A methionine is the residue to notice on this stretch of protein surface. It sits in a loop with a proline on one side and a glutamate on the other, so a greasy side chain, a stiff turn and a negative charge all crowd into one small area. A binder that lands here has to satisfy all three.

The surface belongs to a ferredoxin from Bacillota, one of a family of small iron-sulfur proteins that carry electrons. The binder is a nanobody, a single antibody domain that makes contact mainly through three loops, CDR1, CDR2 and CDR3. Every structure and every verdict on binding below was computed from a modelled interface, not measured at the bench.

The target sequence: MGKVLLVNHLRCVGCGTCEVVCSLVHEGICSPVLSRIRIVRHEKKGYHIPITCASCEKAPCIEACPMEAIQKDKETGGVILHQDQCIGCKQCIQSCPFGHINFNFEKGTAFKCDLCQGDPQCVKFCWTQAISFTSLDAAIDAKRQTFADRIMKELKQET

The starting nanobody: QVQLVESGGGLVQAGGSLRLSCAASGYTSSIRNMGWFRQAPGKEREGVAAMLLREGTPLYADSVKGRFTISRDKGKNTVYLQMDSLKPEDTATYYCAAVTRPSPYYPKPHWGQGTQVTVSS

Computed backbone of the complex, before any changes:
Amino acid sequence: MGKVLLVNHLRCVGCGTCEVVCSLVHEGICSPVLSRIRIVRHEKKGYHIPITCASCEKAPCIEACPMEAIQKDKETGGVILHQDQCIGCKQCIQSCPFGHINFNFEKGTAFKCDLCQGDPQCVKFCWTQAISFTSLDAAIDAKRQTFADRIMKELKQET
Amino acid sequence: QVQLVESGGGLVQAGGSLRLSCAASGYTSSIRNMGWFRQAPGKEREGVAAMLLREGTPLYADSVKGRFTISRDKGKNTVYLQMDSLKPEDTATYYCAAVTRPSPYYPKPHWGQGTQVTVSS
Repeated sequence: MGKVLLVNHLRCVGCGTCEVVCSLVHEGICSPVLSRIRIVRHEKKGYHIPITCASCEKAPCIEACPMEAIQKDKETGGVILHQDQCIGCKQCIQSCPFGHINFNFEKGTAFKCDLCQGDPQCVKFCWTQAISFTSLDAAIDAKRQTFADRIMKELKQET
Repeated sequence: QVQLVESGGGLVQAGGSLRLSCAASGYTSSIRNMGWFRQAPGKEREGVAAMLLREGTPLYADSVKGRFTISRDKGKNTVYLQMDSLKPEDTATYYCAAVTRPSPYYPKPHWGQGTQVTVSS
């Protein structure tokens, strides 16, 4: 039973620490364009949304890959892209419903989050706790609690 | 047990053409897709092209699109890579790969031995 990344965008302040640490761990340089996790920012509307891999059970990116470069890791449940098996056809990018998968034009391969093999650094360095790494059961409970808190907040507004 | 044998490599001048073949033998009924990869000395292996065997759909890396054509013999487990407008940067050992049955947990491609392609300037 693997863990998944859980994003609470309401806690994200857009600092970019997760993008820096992700690119450093995976590419050895601090370059947000090579980060697997990417923050979508809309400064005028004031929102910051971290986009990362949802660890899909039936992953469209796995189904789309002609050379099976994308595989579910048995130990972590993460969806791993093996760049040495990637032909650069970009089918996985088009298939991901979350827009997570990106392309390295220098290498000619796609890249994506691999959960840092079960030790996600983006979680460790997110000081607002906008990103957490938890079991699927706990993630479901957190979503239910967030919804219940919203409902209770709306009810209290009438008192 | 799937075995892959590449052929058709050689020396060619820039602007020239070569046609590579990859013949699969052994337990070939399990092969779902076949593709071509290449590796130049001192560089990492990179993908070139793939063929979705059931649909007959070709897929290409950006670096070879429009110059290379992957094709197959219908009813055989043989794929071809027609390489036109060759450039010195296409010089590499070319490997055939085959993937069997979709397997989200265990797949490694079956690899051929490789065939050398050298493009002189």

Residues are numbered in order along each chain, not by an antibody scheme. The methionine is the target's Met67, between Pro66 and Glu68. In the starting model, the binder's CDR2 residues Ala50, Leu52 and Leu59 rested on Pro66, with Leu59 reaching on to Cys89 and Gln91. Asn33 in CDR1 hydrogen-bonded to the backbone of Pro66. Framework residue Phe37 covered Met67, Gln85 and Ile87, and CDR3 ran along Glu68, Gln71, Lys72 and Lys74. Two salt bridges, Arg45 to Asp84 and Asp62 to Lys90, sat further out.

So here's the deal with the P107H variant: it was predicted to bind the target better. Pro107, in CDR3, had packed against Glu68 and Gln71 of the target while its backbone hydrogen-bonded to Gln71. His107 kept that backbone bond and added a side-chain hydrogen bond to Glu68. A polar ring that can carry positive charge probably suits an acidic neighbour better than proline does. P107H was carried forward into the parent sequence.

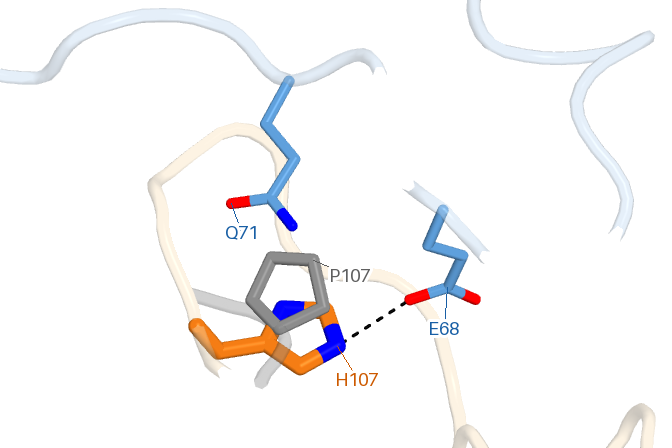
P107H beside the target's Glu68 and Gln71, with the old side chain in gray, the new one in orange and the target's residues in blue. Throughout, dashed lines are the polar contacts of just the one model drawn; the text goes by what most predictions agree on, which may be fewer bonds.

Under V99P, predicted affinity for the target held steady. Val99 sits early in CDR3, where it packed on Met67 and Glu68, and Pro99 touched the same two residues. Both side chains are small and nonpolar, which likely explains why the swap made so little difference. The parent sequence stayed as it was, with valine at 99.

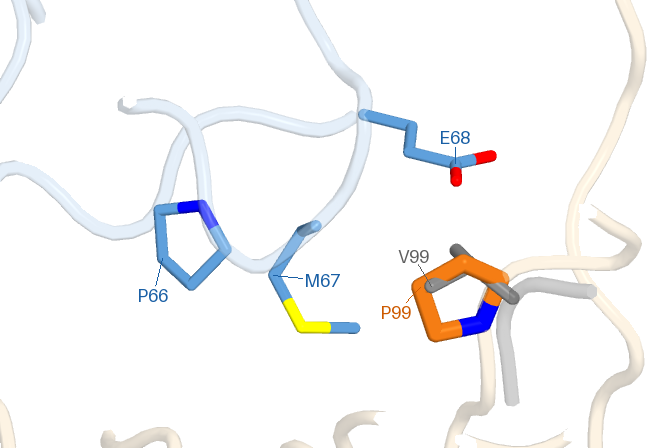
V99P in CDR3, near the target's Pro66, Met67 and Glu68.

L59K was predicted to impair binding to the target, and by a large margin. Leu59, at the far end of CDR2, had been lying across Pro66, Cys89 and Gln91. With lysine there, the model could not settle on a dependable placement for the binder, so there are no new contacts to read. Lysine is long enough to reach, but its charge is probably a poor match for a patch that leucine had covered with a greasy side chain. The mutation was dropped.

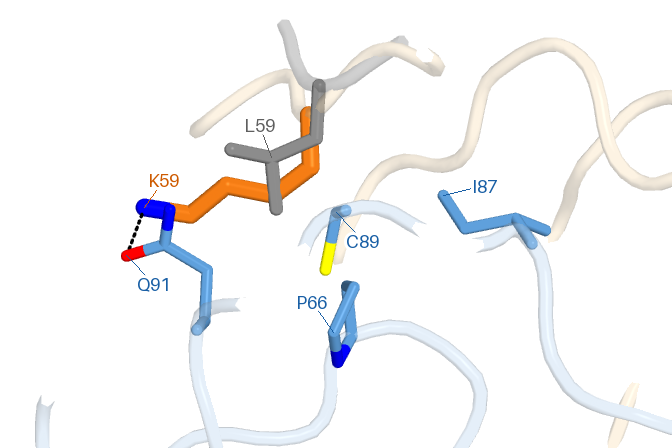
L59K in CDR2, with the target's Pro66, Ile87, Cys89 and Gln91.

With P109L, the overall complex seemed far more loosely bound, according to the prediction. Pro109, near the end of CDR3, packed on the target's Gln85, and Leu109 did the same. The listed contacts therefore don't explain the size of the drop. The parent sequence kept its proline.

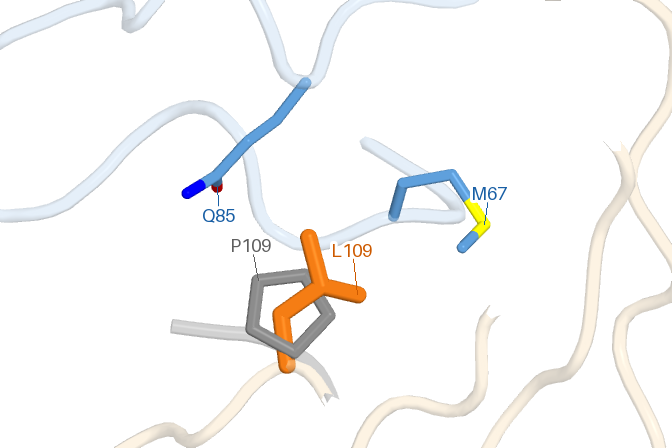
P109L near the target's Met67 and Gln85.

Here G35R sharply lowered predicted binding. Gly35, at the end of CDR1, only grazed Met67, and it has no side chain beyond a hydrogen. Arginine put a long, charged group in its place, and the modelled complex lost any clear arrangement. The likeliest reading is that there was no room for the extra bulk so close to the target. Glycine stayed.

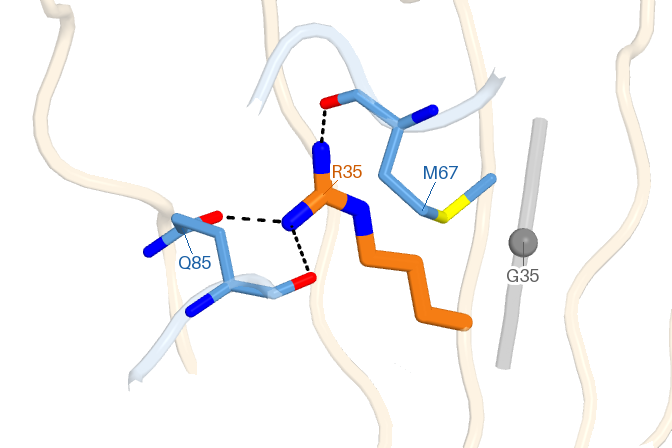
G35R at the end of CDR1, with the target's Met67 and Gln85.

Think of V99Y as a steep downgrade to predicted binding. This was the CDR3 position where valine and proline had come out level, each resting on Met67 and Glu68. Tyrosine is far larger than either, and with it the model offered no trustworthy pose. Size is the probable problem, since the two compact residues were both tolerated. Val99 remained in the parent sequence.

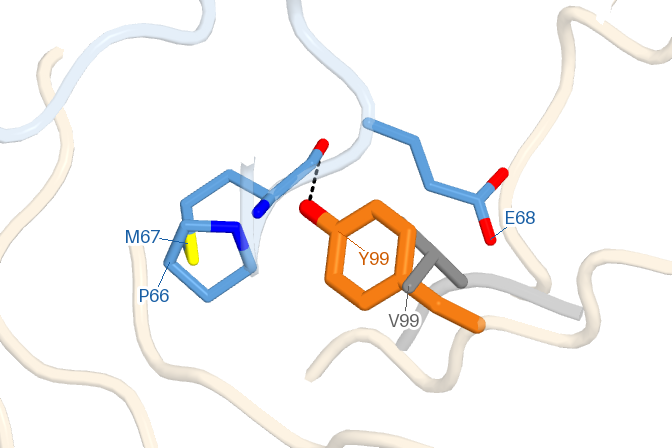
V99Y in CDR3, with the target's Pro66, Met67 and Glu68.

So here's the deal with the L59P variant: it was predicted to bind the target much worse. Unlike the lysine tried here earlier, proline is nonpolar, and it still packed on Pro66 and Cys89 and picked up Ile87. What it gave up was Gln91, and neighbouring Leu52 also came away from Pro66. Proline is shorter than leucine, so it probably can't cover the same stretch. Taken together, the two mutations suggest that this position needs a side chain both greasy and long. Leu59 stayed.

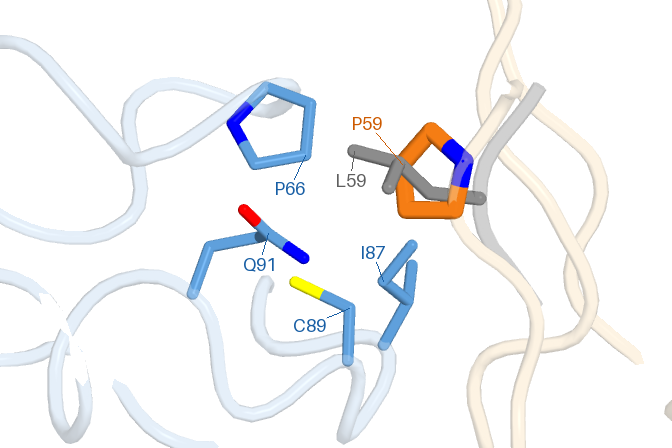
L59P in CDR2, with the target's Pro66, Ile87, Cys89 and Gln91.

Under K108T, predicted affinity for the target was about the same. Lys108 lies in CDR3 between two residues that do face the target, but it had no lasting contact of its own, and neither did Thr108. Trading a long, charged side chain for a short, polar one probably mattered little because the target wasn't feeling either. The parent sequence was left unchanged.

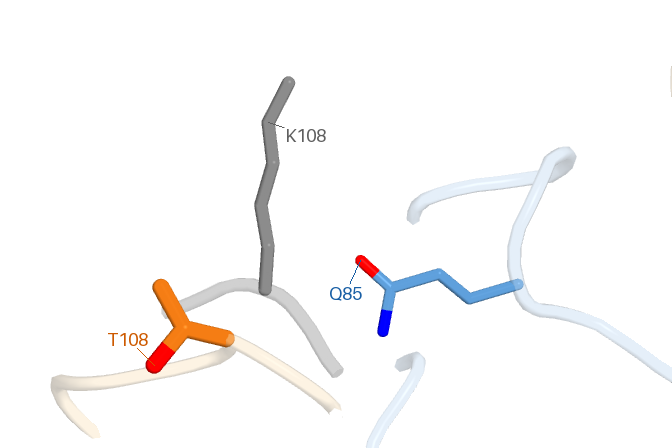
K108T in CDR3, with the target's Gln85 nearby.

R32F was predicted to impair binding to the target severely. Arg32, in CDR1, brushed against Glu68 without making a firm contact. Phenylalanine removed the positive charge and put a greasy ring there instead, and no convincing pose came out of the model. Losing a positive charge next to an acidic residue is a plausible cause, though the contact was slight to begin with. Arginine was kept.

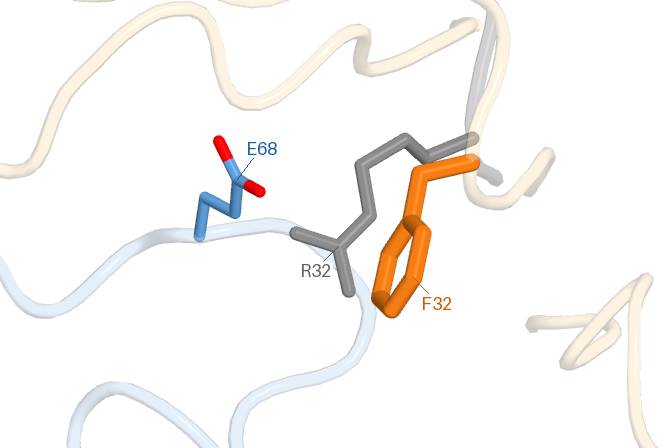
R32F in CDR1, beside the target's Glu68.

With G35D, the overall complex seemed far more loosely bound, again as a prediction. Aspartate is shorter than the arginine tried earlier at this CDR1 position and carries the opposite charge, yet the modelled complex fell apart in the same way. That points away from charge and toward space, as both replacements add bulk where glycine had none. Gly35 stayed put.

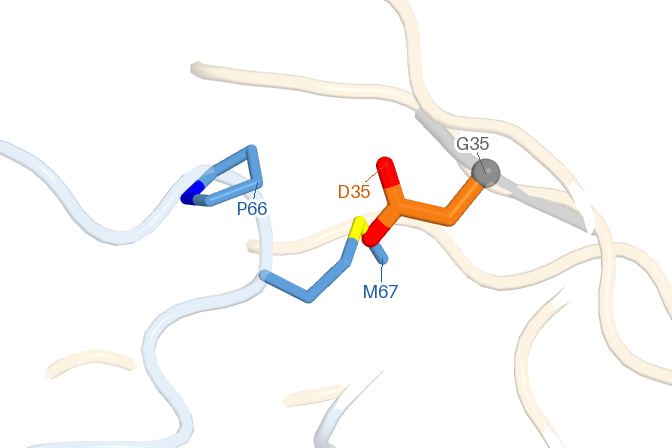
G35D laid onto the earlier design's pose, with the target's Pro66 and Met67.

Here the double mutation A98T/V99P raised predicted binding. Ala98 had no steady contact with the target, while Thr98 came close enough to graze Met67. Pro99 packed on Met67 and Glu68, just as valine had. Ala50 in CDR2 let go of Met67 but kept Pro66. V99P alone had changed nothing, so the gain seems to need A98T, either by itself or paired with the proline. A98T was never tested alone, and the small change in contacts doesn't settle the matter. Both mutations joined P107H in the parent sequence.

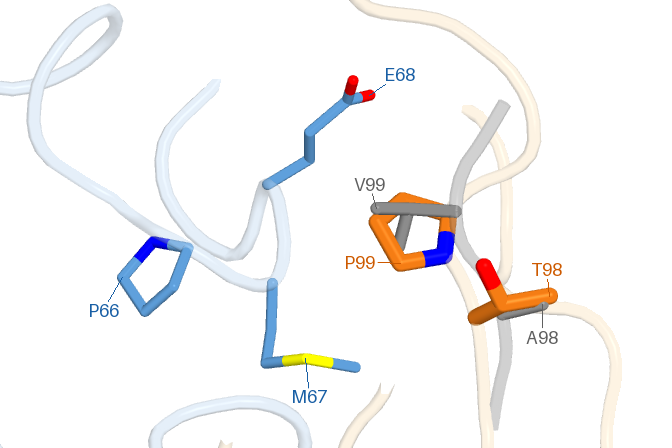
A98T/V99P at the start of CDR3, with the target's Pro66, Met67 and Glu68.

Think of P104D/Y106F as a large downgrade to predicted binding. In the parent sequence, Tyr106 hydrogen-bonded to Gln85 through its side chain and to Gln71 through its backbone, and it packed on Gln71 and His82. Phe106 merely skimmed Gln71. Pro104 had brushed Lys72, whereas Asp104 brushed Lys74, and neighbouring Tyr105 lost its hold on Lys72. Phenylalanine lacks tyrosine's hydroxyl, which may account for the missing bond to Gln85. The two mutations came together, so neither can be blamed alone. Both were dropped.

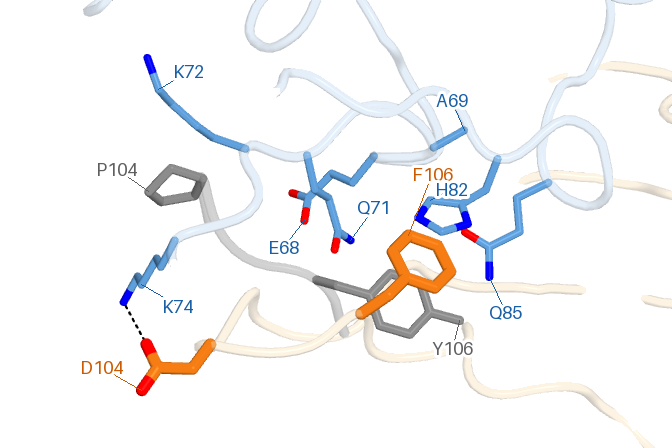
P104D/Y106F in CDR3, with the target's Glu68, Ala69, Gln71, Lys72, Lys74, His82 and Gln85.

So here's the deal with the G35N variant: it was predicted to bind the target far worse. Asparagine is uncharged and modest in size, a gentler test of this CDR1 site than arginine or aspartate. Even so, no reliable pose emerged. Positive, negative and neutral side chains had now all met the same fate beside Met67, which fits the idea that any real side chain here is too much. Glycine remained.

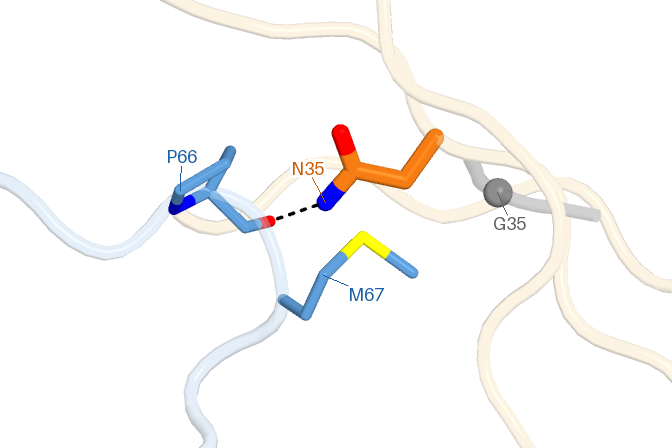
G35N at the end of CDR1, with the target's Pro66 and Met67.

Under P109G, predicted affinity for the target went down sharply. Pro109 had packed on Gln85. Glycine has no side chain to do that, and the contact vanished. A little further back in CDR3, His107 also lost its backbone hydrogen bond to Gln71. Glycine is more flexible than proline, so the loop may have become harder to hold in place. The parent sequence kept Pro109.

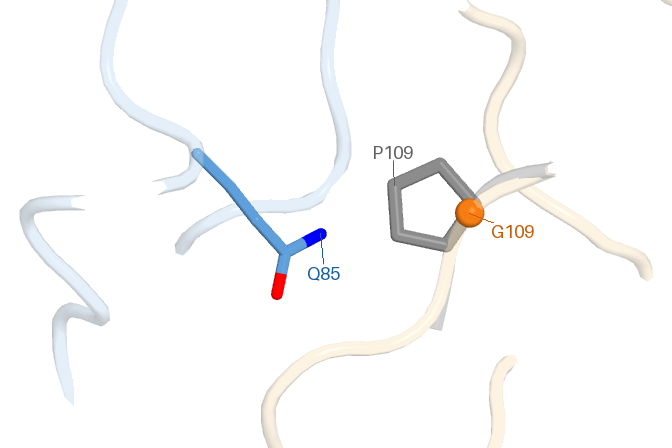
P109G near the end of CDR3, with the target's Gln85.

A50I/Y105L was predicted to impair binding to the target by a wide margin. Ala50, in CDR2, had packed on Pro66, and Tyr105, in CDR3, had lain across Lys72 and Lys74. With both changed, the model gave no usable pose. Isoleucine may be too bulky beside Pro66, and leucine lacks tyrosine's aromatic ring, but nothing here separates the two effects. Neither mutation was kept.

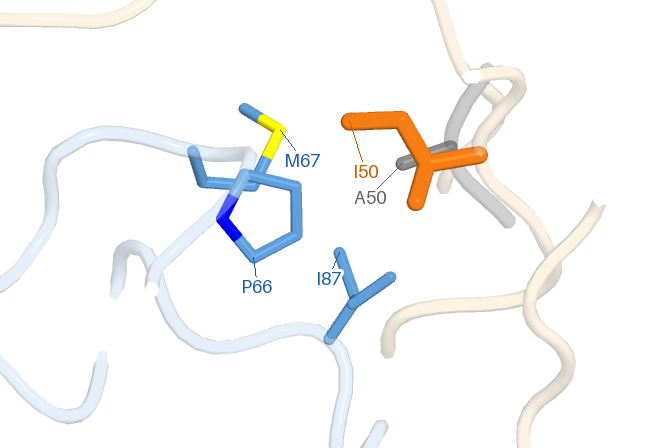
A50I from the A50I/Y105L design, with the target's Pro66, Met67 and Ile87.

With P99R/P102K, the overall complex seemed much more loosely bound, by prediction. On paper the contacts looked generous. Arg99 packed on Glu68 and its side chain hydrogen-bonded to Gln85 and to the backbone of Met67 and Glu68, while Lys102, which as proline had only skimmed Glu68, formed a salt bridge with Glu63. Over in CDR2, though, Ala50 moved from Pro66 to Met67, and Leu59 lost Cys89 and Gln91. The new polar contacts probably didn't make up for that lost greasy packing. The pair was dropped, and its separate effects are unknown.

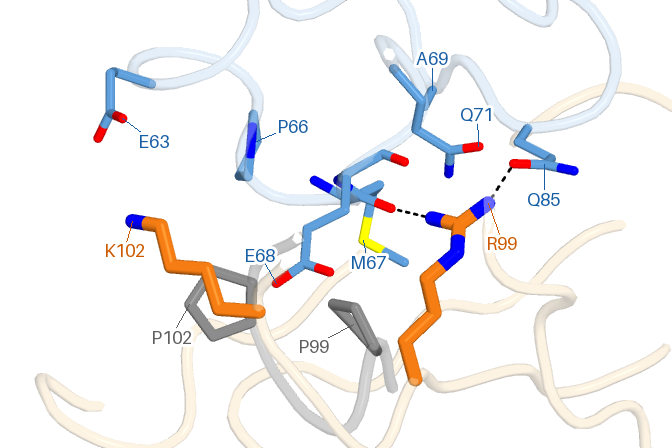
P99R/P102K in CDR3, with the target's Glu63, Pro66, Met67, Glu68, Ala69, Gln71 and Gln85.

Here H107Y strongly lowered predicted binding. His107 had held Glu68 with a side-chain hydrogen bond and Gln71 with a backbone one. Tyr107 kept the backbone bond and packed on both residues, but the hydrogen bond to Glu68 was gone. Phe37 gained Cys86, and Tyr105 lost Lys72. Losing the polar link to the glutamate is the likeliest reason, since plain packing was still there. Histidine stayed.

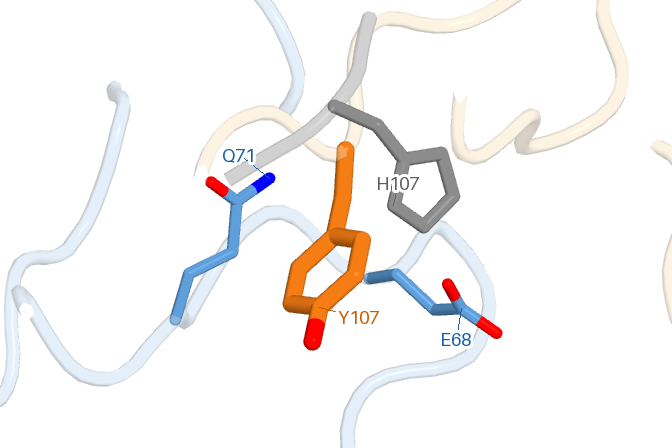
H107Y in CDR3, with the target's Glu68 and Gln71.

Think of P109L, tried again on a parent sequence that now carried A98T and V99P, as an upgrade to predicted binding. Leu109 packed on both Met67 and Gln85, where the proline had reached only Gln85. Around it, Phe37 traded Met67 for Cys86, Ala50 gained Ile87, and Tyr105 let go of Lys72. A longer greasy side chain probably suits Met67. Why the same mutation had looked so poor earlier isn't clear; the changed neighbours at 98 and 99 may matter, or the prediction may be unsteady here. P109L was carried forward.

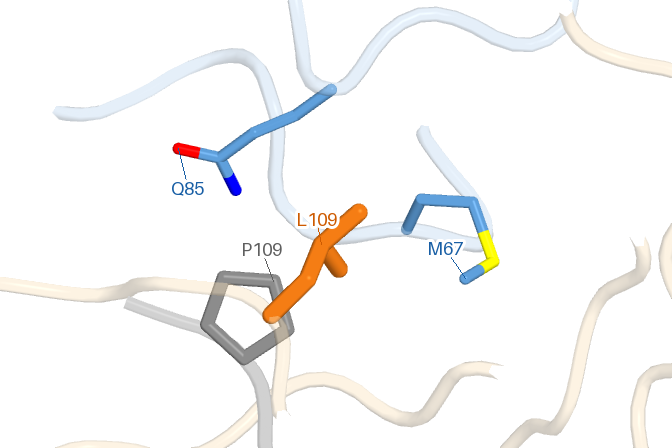
P109L in the later parent sequence, with the target's Met67 and Gln85.

That design, carrying A98T, V99P, P107H and P109L, was the best overall, with a large predicted gain over the starting nanobody.

The final sequence: QVQLVESGGGLVQAGGSLRLSCAASGYTSSIRNMGWFRQAPGKEREGVAAMLLREGTPLYADSVKGRFTISRDKGKNTVYLQMDSLKPEDTATYYCATPTRPSPYYHKLHWGQGTQVTVSS

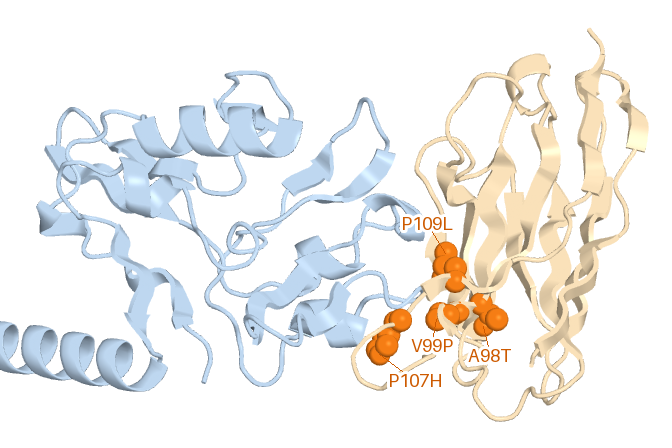
The whole final complex, with the target in pale blue, the binder in pale orange and the side chains that differ from the start as orange spheres.

What does this target want from a binder? The predictions favor a greasy base around Pro66. Leu59 should stay long and nonpolar, as neither a charged lysine nor a shorter proline could replace it. Leu52 and a small Ala50 complete that base, though the case against a larger residue at 50 rests on a double mutation. Asn33 adds a hydrogen bond to the backbone of Pro66, and Asp62 pairs with Lys90.

Around Met67, the predictions favor a close, uncluttered fit. Position 35 should remain glycine, and position 99 should be compact, with valine or proline. Leucine at 109 is favored alongside Thr98 and Pro99, but not in the earlier setting, and glycine there fared badly.

Glu68 calls for a polar partner that can carry positive charge. His107 did better than proline or tyrosine, Arg101 forms a salt bridge with Glu68 in the final model, and Arg32 is best left alone. Charge isn't a cure-all, however: the design with Arg99 and Lys102 gained polar contacts and was still predicted to be much weaker. Tyr105 and Tyr106 are sensible to keep, with the caution that each was changed only alongside another residue. Position 108 looks free to vary, at least between lysine and threonine.